# A minibinder for an Amycolatopsis ricin B lectin domain protein

A loop phenylalanine was the landmark of this site on the target, a ricin B lectin domain-containing protein from Amycolatopsis. The starting design, a 74-residue minibinder, met it with aromatic and aliphatic side chains. All structures and binding outcomes here were predictions, with no experimental measurements behind them.

Target sequence: MATLCSAALVAGLLTAQPASAAIESPIVSALNGQCLDAHGNGAKVTPNGAPAIQWPCHGDTNQLWHFSQDFNRENTFRLQVGSGNSKCLDVPGKSSAAGAELHLWDCQSDSGGSQLWQFRHIRSENGWHYHYIQNIRSGKCLDIPGGSVRSGVQLIQWPCSLAARNQVWRNRA

Starting binder: DDDDNIYYFVLRRGDKEFFIWANVKTGTAIVLEIDRSPEGFDMKSKKMSFEELGEFLKKYLPLFELVEFRRYRR

Predicted complex (target, then binder):
């Protein structure tokens, strides 16, 4: 009658496992303090093709990214939003082009790496963790085009550069 | 991606957790470390060979609770 003999109860609980490690965080530009945002254009549900933009941080679910760890690569995650965390930060058409604009799309188990983002640590400072965020398929970094401070600007992938402050992103402690 | 070769287990001690996906086909594992605090959390993951995983488990299993172990399925 040991508690460890509850395998049937555990099996029942495991049928509804949530997404991987259940890690959530805003992703904030170190350049200008705005948040990575899944723009829904007023919709309650993030549609396929919704642009990934920068926007003033407000704490709503379209700025609260769930990190789902990749099983083969360290520090590599799907970045998920939407109902049931069903939409992923994605490069349209699996493009490797510099300047390709980013969007949200249905999460795919085999995206060829276009929905996988490696967080390359730069530093930790006052509880913030600063990273470059590199796409696995293209090798390019999440980038604010032209270093813009304008709200609503759609984000791109761009060749990674250690000098590019518009490619530096932070998450809260 | 076929996950039939992945064993999944979780070690926990207070606010610290290790999530481990061990791929028996490749002989490698991903170990995700999460440290929680009132200010938030820190997370990082590392890819290990099974030799490195063995040394890791030798160090941490006596100190942590194994709270889950199963064959991983999507």
């Amino acid at each position: 009658m040991a508690t460890l003999c509850s395998a049937a109860l555990v099996a029942g609980l495991l049928t509804a496992q949530p997404a991987s490690a259940a890690i959530e965080s805003p992703i904030v530009s170190a350049l200008n303090g705005q948040c990575l945002d899944a723009h829904g254009n007023g919709a309650k549900v993030t549609p396929n093709g919704a642009p990934a933009i920068q926007w003033p941080c407000h704490g709503d679910t379209n700025q609260l990214w769930h990190f789902s760890q990749d099983f083969n690569r360290e520090n590599t995650f799907r970045l998920q939003v939407g109902s049931g965390n069903s939409k992923c930060l994605d490069v349209p058409g699996k493009s490797s082009a510099a300047g390709a604009e980013l969007h949200l799309w249905d999460c795919q188990s085999d995206s060829g790496g276009s929905q996988l983002w490696q967080f390359r640590h730069i530093r930790s400072e006052n509880g913030w963790h600063y990273h470059y965020i590199q796409n696995i398929r293209s090798g390019k970094c999440l980038d604010i085009p032209g270093g813009s401070v304008r709200s609503g600007v759609q984000l791109i992938q761009w060749p990674c550069s250690l000098a590019a402050r518009n490619q530096v992103w932070r998450n809260r402690a | 991606d076929d996950d039939d070769n992945i064993y999944y287990f979780v070690l926990r001690r207070g606010d610290k957790e290790f999530f481990i996906w061990a791929n028996v086909k490749t002989g490698t594992a991903i170990v995700l470390e999460i440290d929680r605090s009132p200010e938030g959390f820190d997370m990082k993951s590392k890819k290990m060979s099974f030799e490195e995983l063995g040394e890791f488990l030798k160090k941490y299993l006596p100190l942590f609770e194994l709270v889950e172990f199963r064959r991983y399925r999507r």

That landmark was target Phe71, and the site also took in target Gln69 and Phe77. Each candidate was made by mutating the best design so far.

## Asparagine 23 to histidine, leucine 32 to isoleucine, glutamate 39 to glutamine

Binder Leu32, on strand 3, rested against target Phe77, while binder Asn23 and Glu39 had no stable contacts. Predicted binding was greatly diminished by these mutations. No reliable complex emerged. Isoleucine branches closer to the backbone than leucine and may have fitted the ring poorly, though its effect was not isolated.

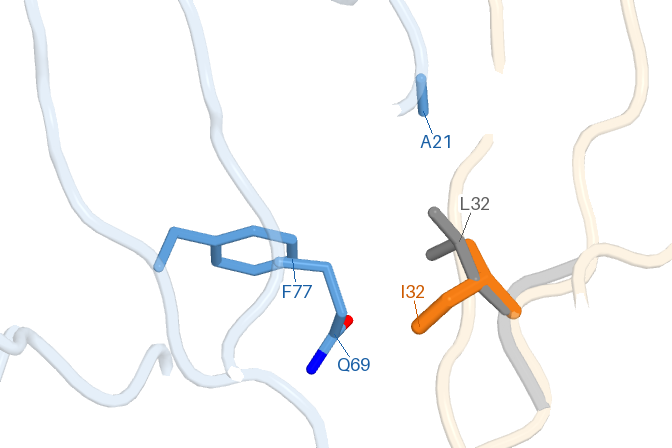
Leucine 32 to isoleucine near target Gln69 and Phe77, with the old side chain gray, the new one orange and target residues blue. Throughout, dashed lines are the polar contacts of just the one model drawn; the discussion ignores those that don't recur across predictions.

## Leucine 32 to tyrosine, aspartate 42 to serine

This candidate altered the same Phe77 contact along with binder Asp42, which lay against target His129 from strand 4. The computed verdict was strongly detrimental, and the binder could not be placed with confidence. Tyrosine may have been too bulky, or the shorter serine may have lost the histidine.

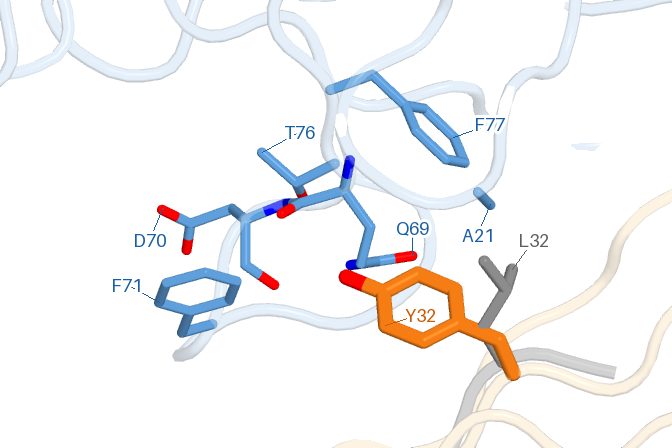
Leucine 32 to tyrosine near target Gln69, Phe71 and Phe77.

## Tryptophan 21 to phenylalanine, leucine 32 to isoleucine

Binder Trp21, on strand 2, covered target Gln69 and Phe71, while Leu32 met target Phe77. Modeling suggested that the pair greatly loosened binding, leaving no dependable pose. Both mutations kept hydrophobic character, so shape probably mattered as well.

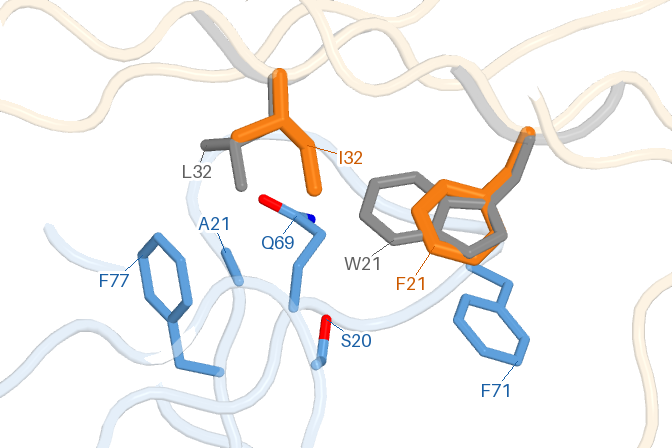
Tryptophan 21 to phenylalanine and leucine 32 to isoleucine near target Gln69, Phe71 and Phe77.

## Phenylalanine 41 to isoleucine, methionine 43 to aspartate

The binder's loop residue Phe41 touched target Glu24 and Ser25, and its Met43, on strand 4, sat among target Ile23, Phe67 and Phe77. Carrying both mutations, the binder was predicted to bind far worse. Its placement became uncertain. Burying a carboxylate among nonpolar side chains is costly, which could explain this, although the lost ring may have contributed.

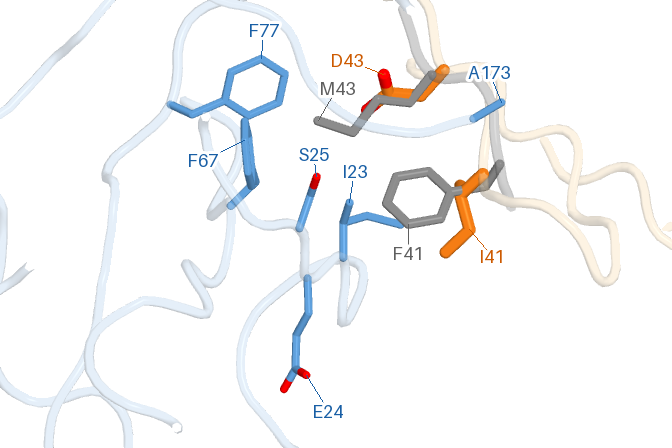
Phenylalanine 41 to isoleucine and methionine 43 to aspartate near target Ile23, Ser25, Phe67 and Phe77.

## Methionine 43 to valine, serine 45 to methionine, glutamate 68 to alanine

Along the strand from Met43 and its hydrophobic contacts, binder Ser45 hydrogen-bonded to target Gln69 and Asn75. Binder Glu68, in a loop, grazed target Leu14 and Gln17. With these mutations, predicted binding suffered severely, and no convincing pose remained. Valine has less reach than methionine, and methionine lacks serine's hydroxyl, so either loss could have mattered.

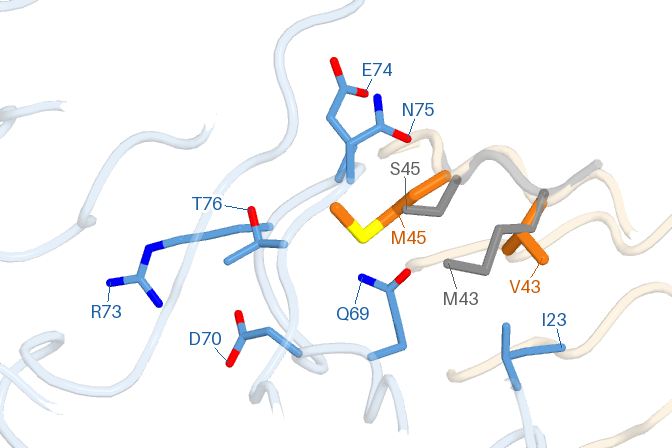
Serine 45 to methionine and methionine 43 to valine near target Ile23, Gln69 and Asn75.

## Leucine 32 to methionine, glutamate 68 to lysine

Here the binder's leucine against target Phe77 changed together with the charge at its lightly engaged position 68. What this produced was far weaker predicted binding, without a trustworthy complex. Flexible methionine may have failed to reproduce leucine's shape, but the charge reversal could not be excluded.

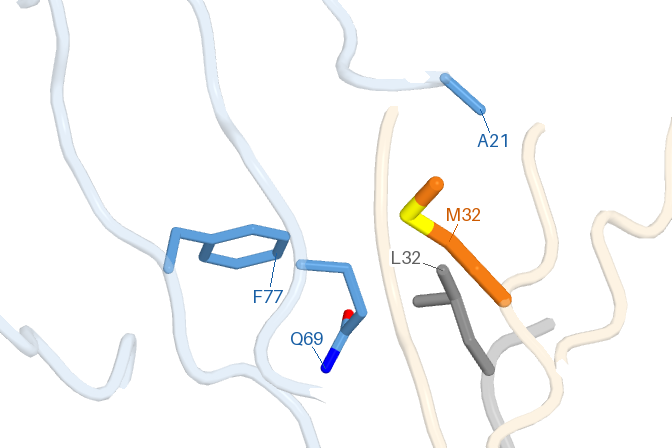
Leucine 32 to methionine near target Ala21, Gln69 and Phe77.

## Leucine 32 to glutamate, serine 45 to aspartate

Acids replaced both the leucine facing target Phe77 and the serine bonded to target Gln69 and Asn75. Expected binding was sharply diminished, and no contacts could be assigned reliably. A carboxylate is a poor partner for an aromatic face and cannot donate a hydrogen bond as serine does, so both mutations were plausible causes.

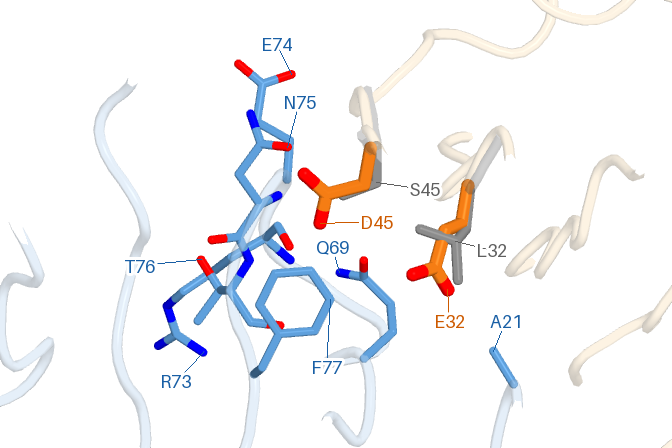
Leucine 32 to glutamate and serine 45 to aspartate near target Gln69, Asn75 and Phe77.

## Tryptophan 21 to tyrosine, glutamate 68 to proline

Binder Trp21 lay over target Gln69 and Phe71, and Glu68 only brushed target Leu14 and Gln17. The computed verdict was beneficial, and this candidate replaced the starting binder as the best design so far.

Tyr21 kept the tryptophan's partners. Pro68 settled against target Thr15 and formed a backbone hydrogen bond with target Gln17. The pose shifted, adding hydrogen bonds from binder Arg36, Ser37 and Phe41 to the backbone of target Ala21, Ala173 and Arg172, respectively. Proline may have stiffened its loop in a useful shape, but neither mutation was tested alone.

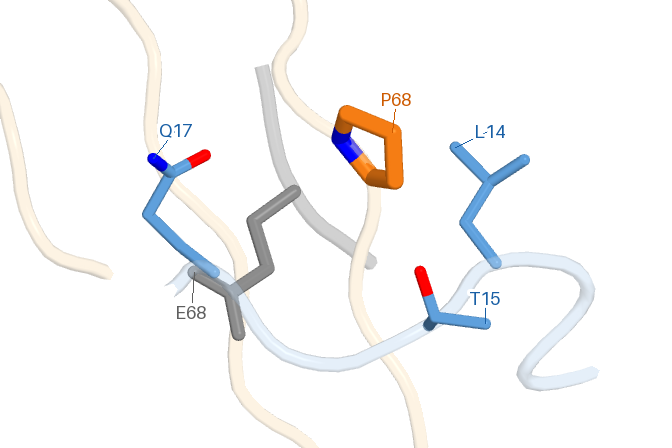
Glutamate 68 to proline near target Leu14, Thr15 and Gln17.

## Isoleucine 6 to threonine, lysine 47 to glutamate

Binder Ile6, on strand 1, touched target Phe71. Binder Lys47, on strand 4, hydrogen-bonded to target Asn72 and Glu74 and leaned on the latter. Modeling suggested much looser binding than the best design so far, with no credible pose. The new glutamate may have repelled target Glu74, while threonine offered the phenylalanine less nonpolar surface.

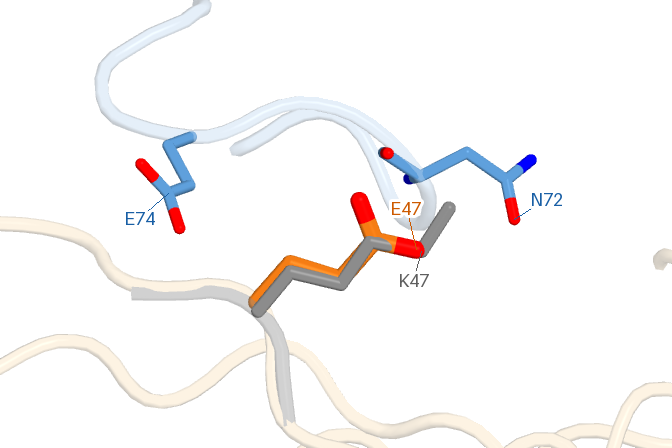
Lysine 47 to glutamate near target Asn72 and Glu74.

## Isoleucine 30 to tyrosine, leucine 61 to phenylalanine

Binder Ile30, on strand 3, nestled among target Gln69, Phe71, Asn72 and Arg73, whereas Leu61 in the binder's helix had no lasting contact. Carrying these aromatics, the binder was expected to bind far worse. Its position was unresolved. Tyrosine may have crowded the target loop, or phenylalanine may have disturbed the binder's fold.

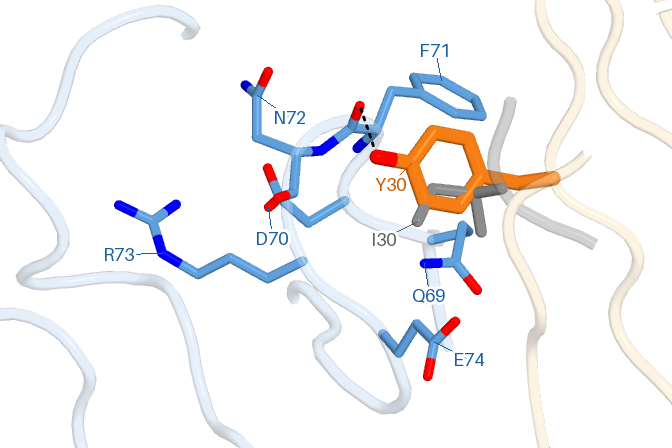
Isoleucine 30 to tyrosine near target Gln69, Phe71, Asn72 and Arg73.

## Arginine 36 to valine, lysine 44 to glutamine

From a binder loop, Arg36 hydrogen-bonded to the backbone of target Ala21 and Ala22, while Lys44 scarcely reached target Asn75. Predicted binding suffered with this pair.

Val36 made no steady contact, and Gln44 remained marginal. In the shifted pose, binder Phe41 gained a hydrogen bond to target His129, but contacts with target Ile23, Arg172 and Ala173 were lost. Removing arginine's long hydrogen-bonding side chain seemed the likelier cause.

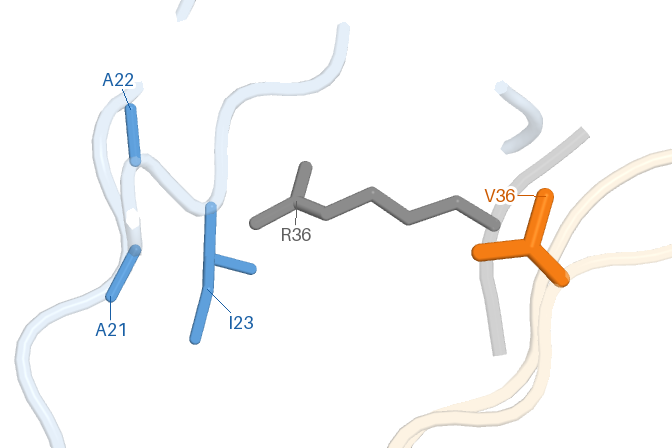
Arginine 36 to valine near target Ala21, Ala22 and Ile23.

## Alanine 22 to glycine, serine 45 to aspartate

Binder Ala22, on strand 2, had no regular target partner, whereas Ser45 linked target Gln69 and Asn75. The predicted verdict was heavily detrimental, with no reliable pose. Every candidate replacing Ser45 had fared badly, suggesting a need for its small hydroxyl side chain, although glycine could also have destabilized the strand.

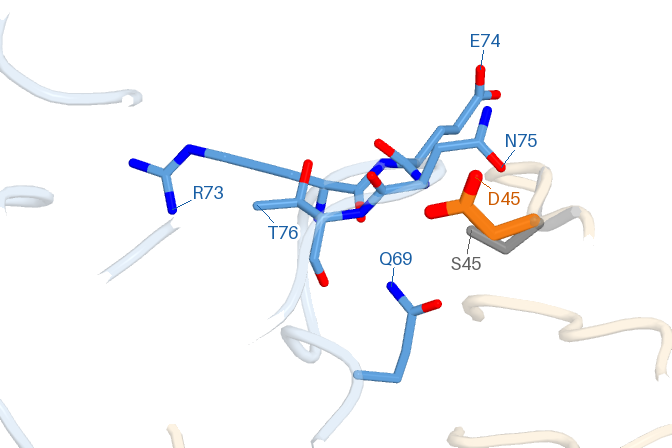
Serine 45 to aspartate near target Gln69, Glu74 and Asn75.

## Tyrosine 8 to leucine, valine 67 to asparagine

Neither binder Tyr8, on strand 1, nor its loop residue Val67 consistently touched the target. The modeled complex suggested essentially unchanged binding, and the mutations were not kept.

Leu8 skimmed target Ala16 and Pro18, while Asn67 stayed uninvolved. As the pose moved, binder Phe41 gained contacts while Arg36, Ser37 and Glu39 in the same loop lost some, perhaps an even trade.

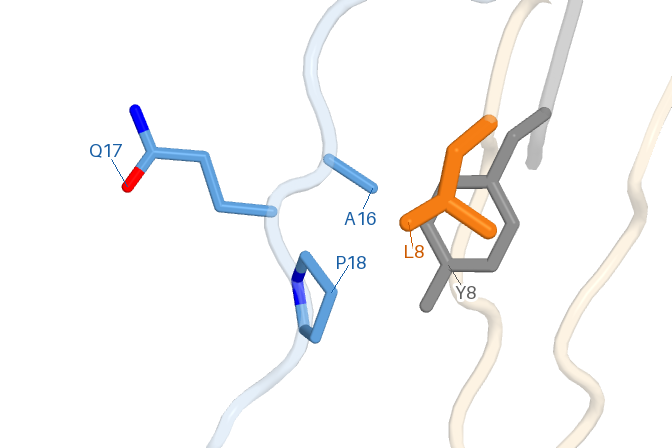
Tyrosine 8 to leucine near target Ala16, Gln17 and Pro18.

## Leucine 32 to glutamate, glutamate 39 to aspartate

Binder Leu32 still met target Phe77, and Glu39 now lay against target Arg172. Carrying these mutations, the binder was computed to bind far worse than the best design so far. No dependable complex formed. Charge beside Phe77 was again the main suspect, though the shorter acid at position 39 may have added to the loss.

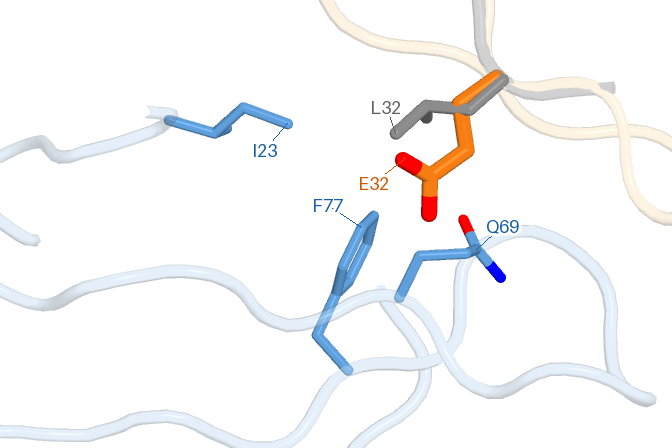
Leucine 32 to glutamate near target Ile23, Gln69 and Phe77.

## Isoleucine 6 to methionine, proline 38 to glutamate, glycine 54 to aspartate

Binder Ile6 contacted target Phe71, while the binder's loop Pro38 and helical Gly54 had no stable partners. Predicted binding improved, and all three mutations were carried forward.

Met6 retained target Phe71, Glu38 met target Gly127, and Asp54 touched target Ala2 and hydrogen-bonded to target Ser6. The pose shifted, giving binder Glu39 and Gly40 backbone hydrogen bonds with target Ala173 and Gly127, respectively, while binder Ile30 and Arg36 shed some contacts. The newly engaged loop and helix positions probably outweighed those losses, but no single mutation could be credited.

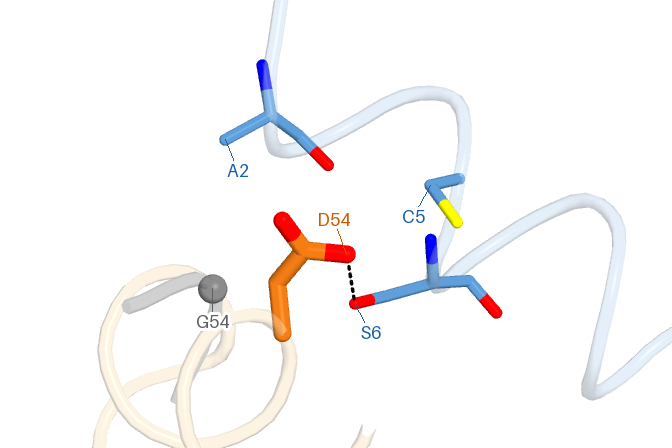
Glycine 54 to aspartate near target Ala2, Cys5 and Ser6.

## Aspartate 42 to leucine, lysine 44 to glutamine, phenylalanine 64 to proline

Binder Asp42 rested on target His129, Lys44 grazed target Asn75, and the binder's loop Phe64 had no steady contact. The mutations produced much weaker predicted binding.

The new residues had the same contacts as the old. However, the pose moved, gaining contacts with target Ile23 while binder Glu38 and Glu39 released target Gly127, Trp128 and Ala173. Contacts at the mutated positions did not explain this, though proline may have distorted the binder's backbone.

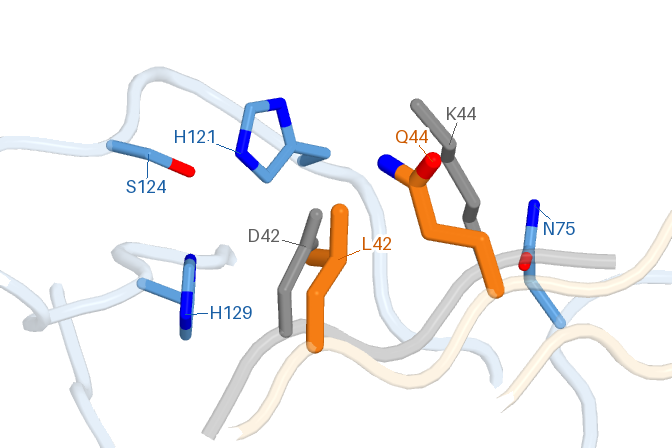
Aspartate 42 to leucine and lysine 44 to glutamine near target Asn75 and His129.

## Phenylalanine 9 to threonine, aspartate 42 to leucine

Binder Phe9, on strand 1, just reached target Val10, and Asp42 lay against target His129. Predicted binding was enhanced, and both mutations were kept.

Thr9 had no lasting contact, and Leu42 stayed on the histidine. Binder Ile34 and Phe41 gained contacts with target Ile23 and Phe67, respectively. Leucine may have offered the histidine ring a better nonpolar surface, though its effect was not isolated. Its presence here suggested that the previous candidate's loss involved Gln44 or Pro64 of the binder.

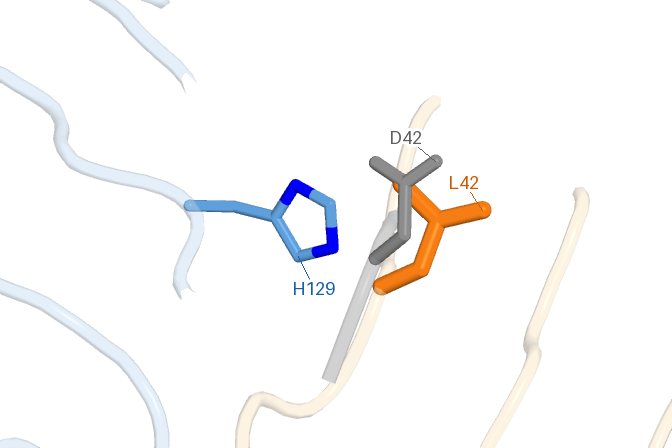
Aspartate 42 to leucine beside target His129.

## Leucine 32 to tryptophan, aspartate 54 to serine

Binder Leu32 sat against target Phe77, and Asp54 hydrogen-bonded to target Ser6. The computed verdict was severely detrimental, with no convincing placement. Tryptophan was probably too large, and serine may have been too short to keep the helix's hydrogen bond.

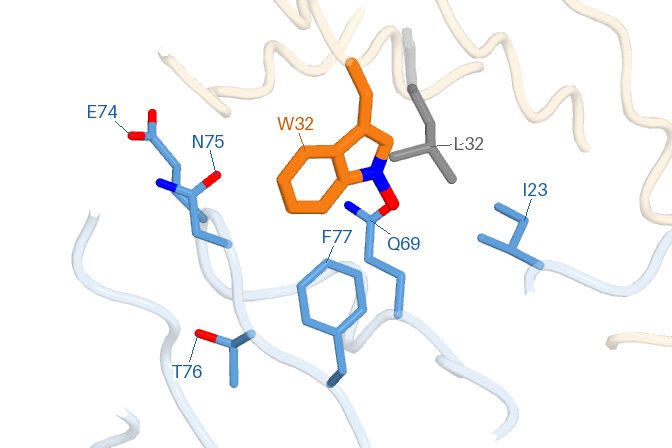
Leucine 32 to tryptophan near target Ile23, Gln69 and Phe77.

## The resulting design and what the predictions favored

The overall best was the candidate that added phenylalanine 9 to threonine and aspartate 42 to leucine. It also carried Met6, Tyr21, Glu38, Asp54 and Pro68. It was predicted to bind far better than the starting design, with a confidently modeled interface.

Final binder: DDDDNMYYTVLRRGDKEFFIYANVKTGTAIVLEIDRSEEGFLMKSKKMSFEELDEFLKKYLPLFELVPFRRYRR

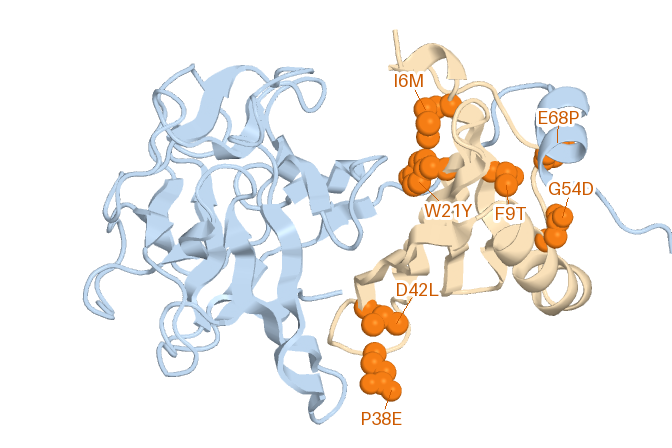
The final complex, with the target pale blue, the binder pale orange and side chains that differ from the start as orange spheres.

The predictions favored a closely fitted hydrophobic center, with binder Leu32 against target Phe77 and binder Met43 among target Phe67, Phe77 and Phe119. Target Phe71 was served by an aromatic at binder position 21 and medium-sized nonpolar residues at 6 and 30. Binder Phe41 spread its contacts across target Ile23, Phe67 and the C-terminus, and leucine was accepted against target His129.

Around that center, they favored hydrogen bonds: a small hydroxyl at binder position 45 for target Gln69 and Asn75, arginine at 36 for the target backbone, and aspartate at 54 for target Ser6. Lysine at binder position 47 remained beside target Glu74.

They disfavored every candidate that replaced binder Leu32, even conservatively, or Met43 or Ser45, as well as those with a bulky ring at 30, valine at 36 or an acid at 47. Because mutations always came in groups, these preferences were inferences, best supported at positions 32 and 45.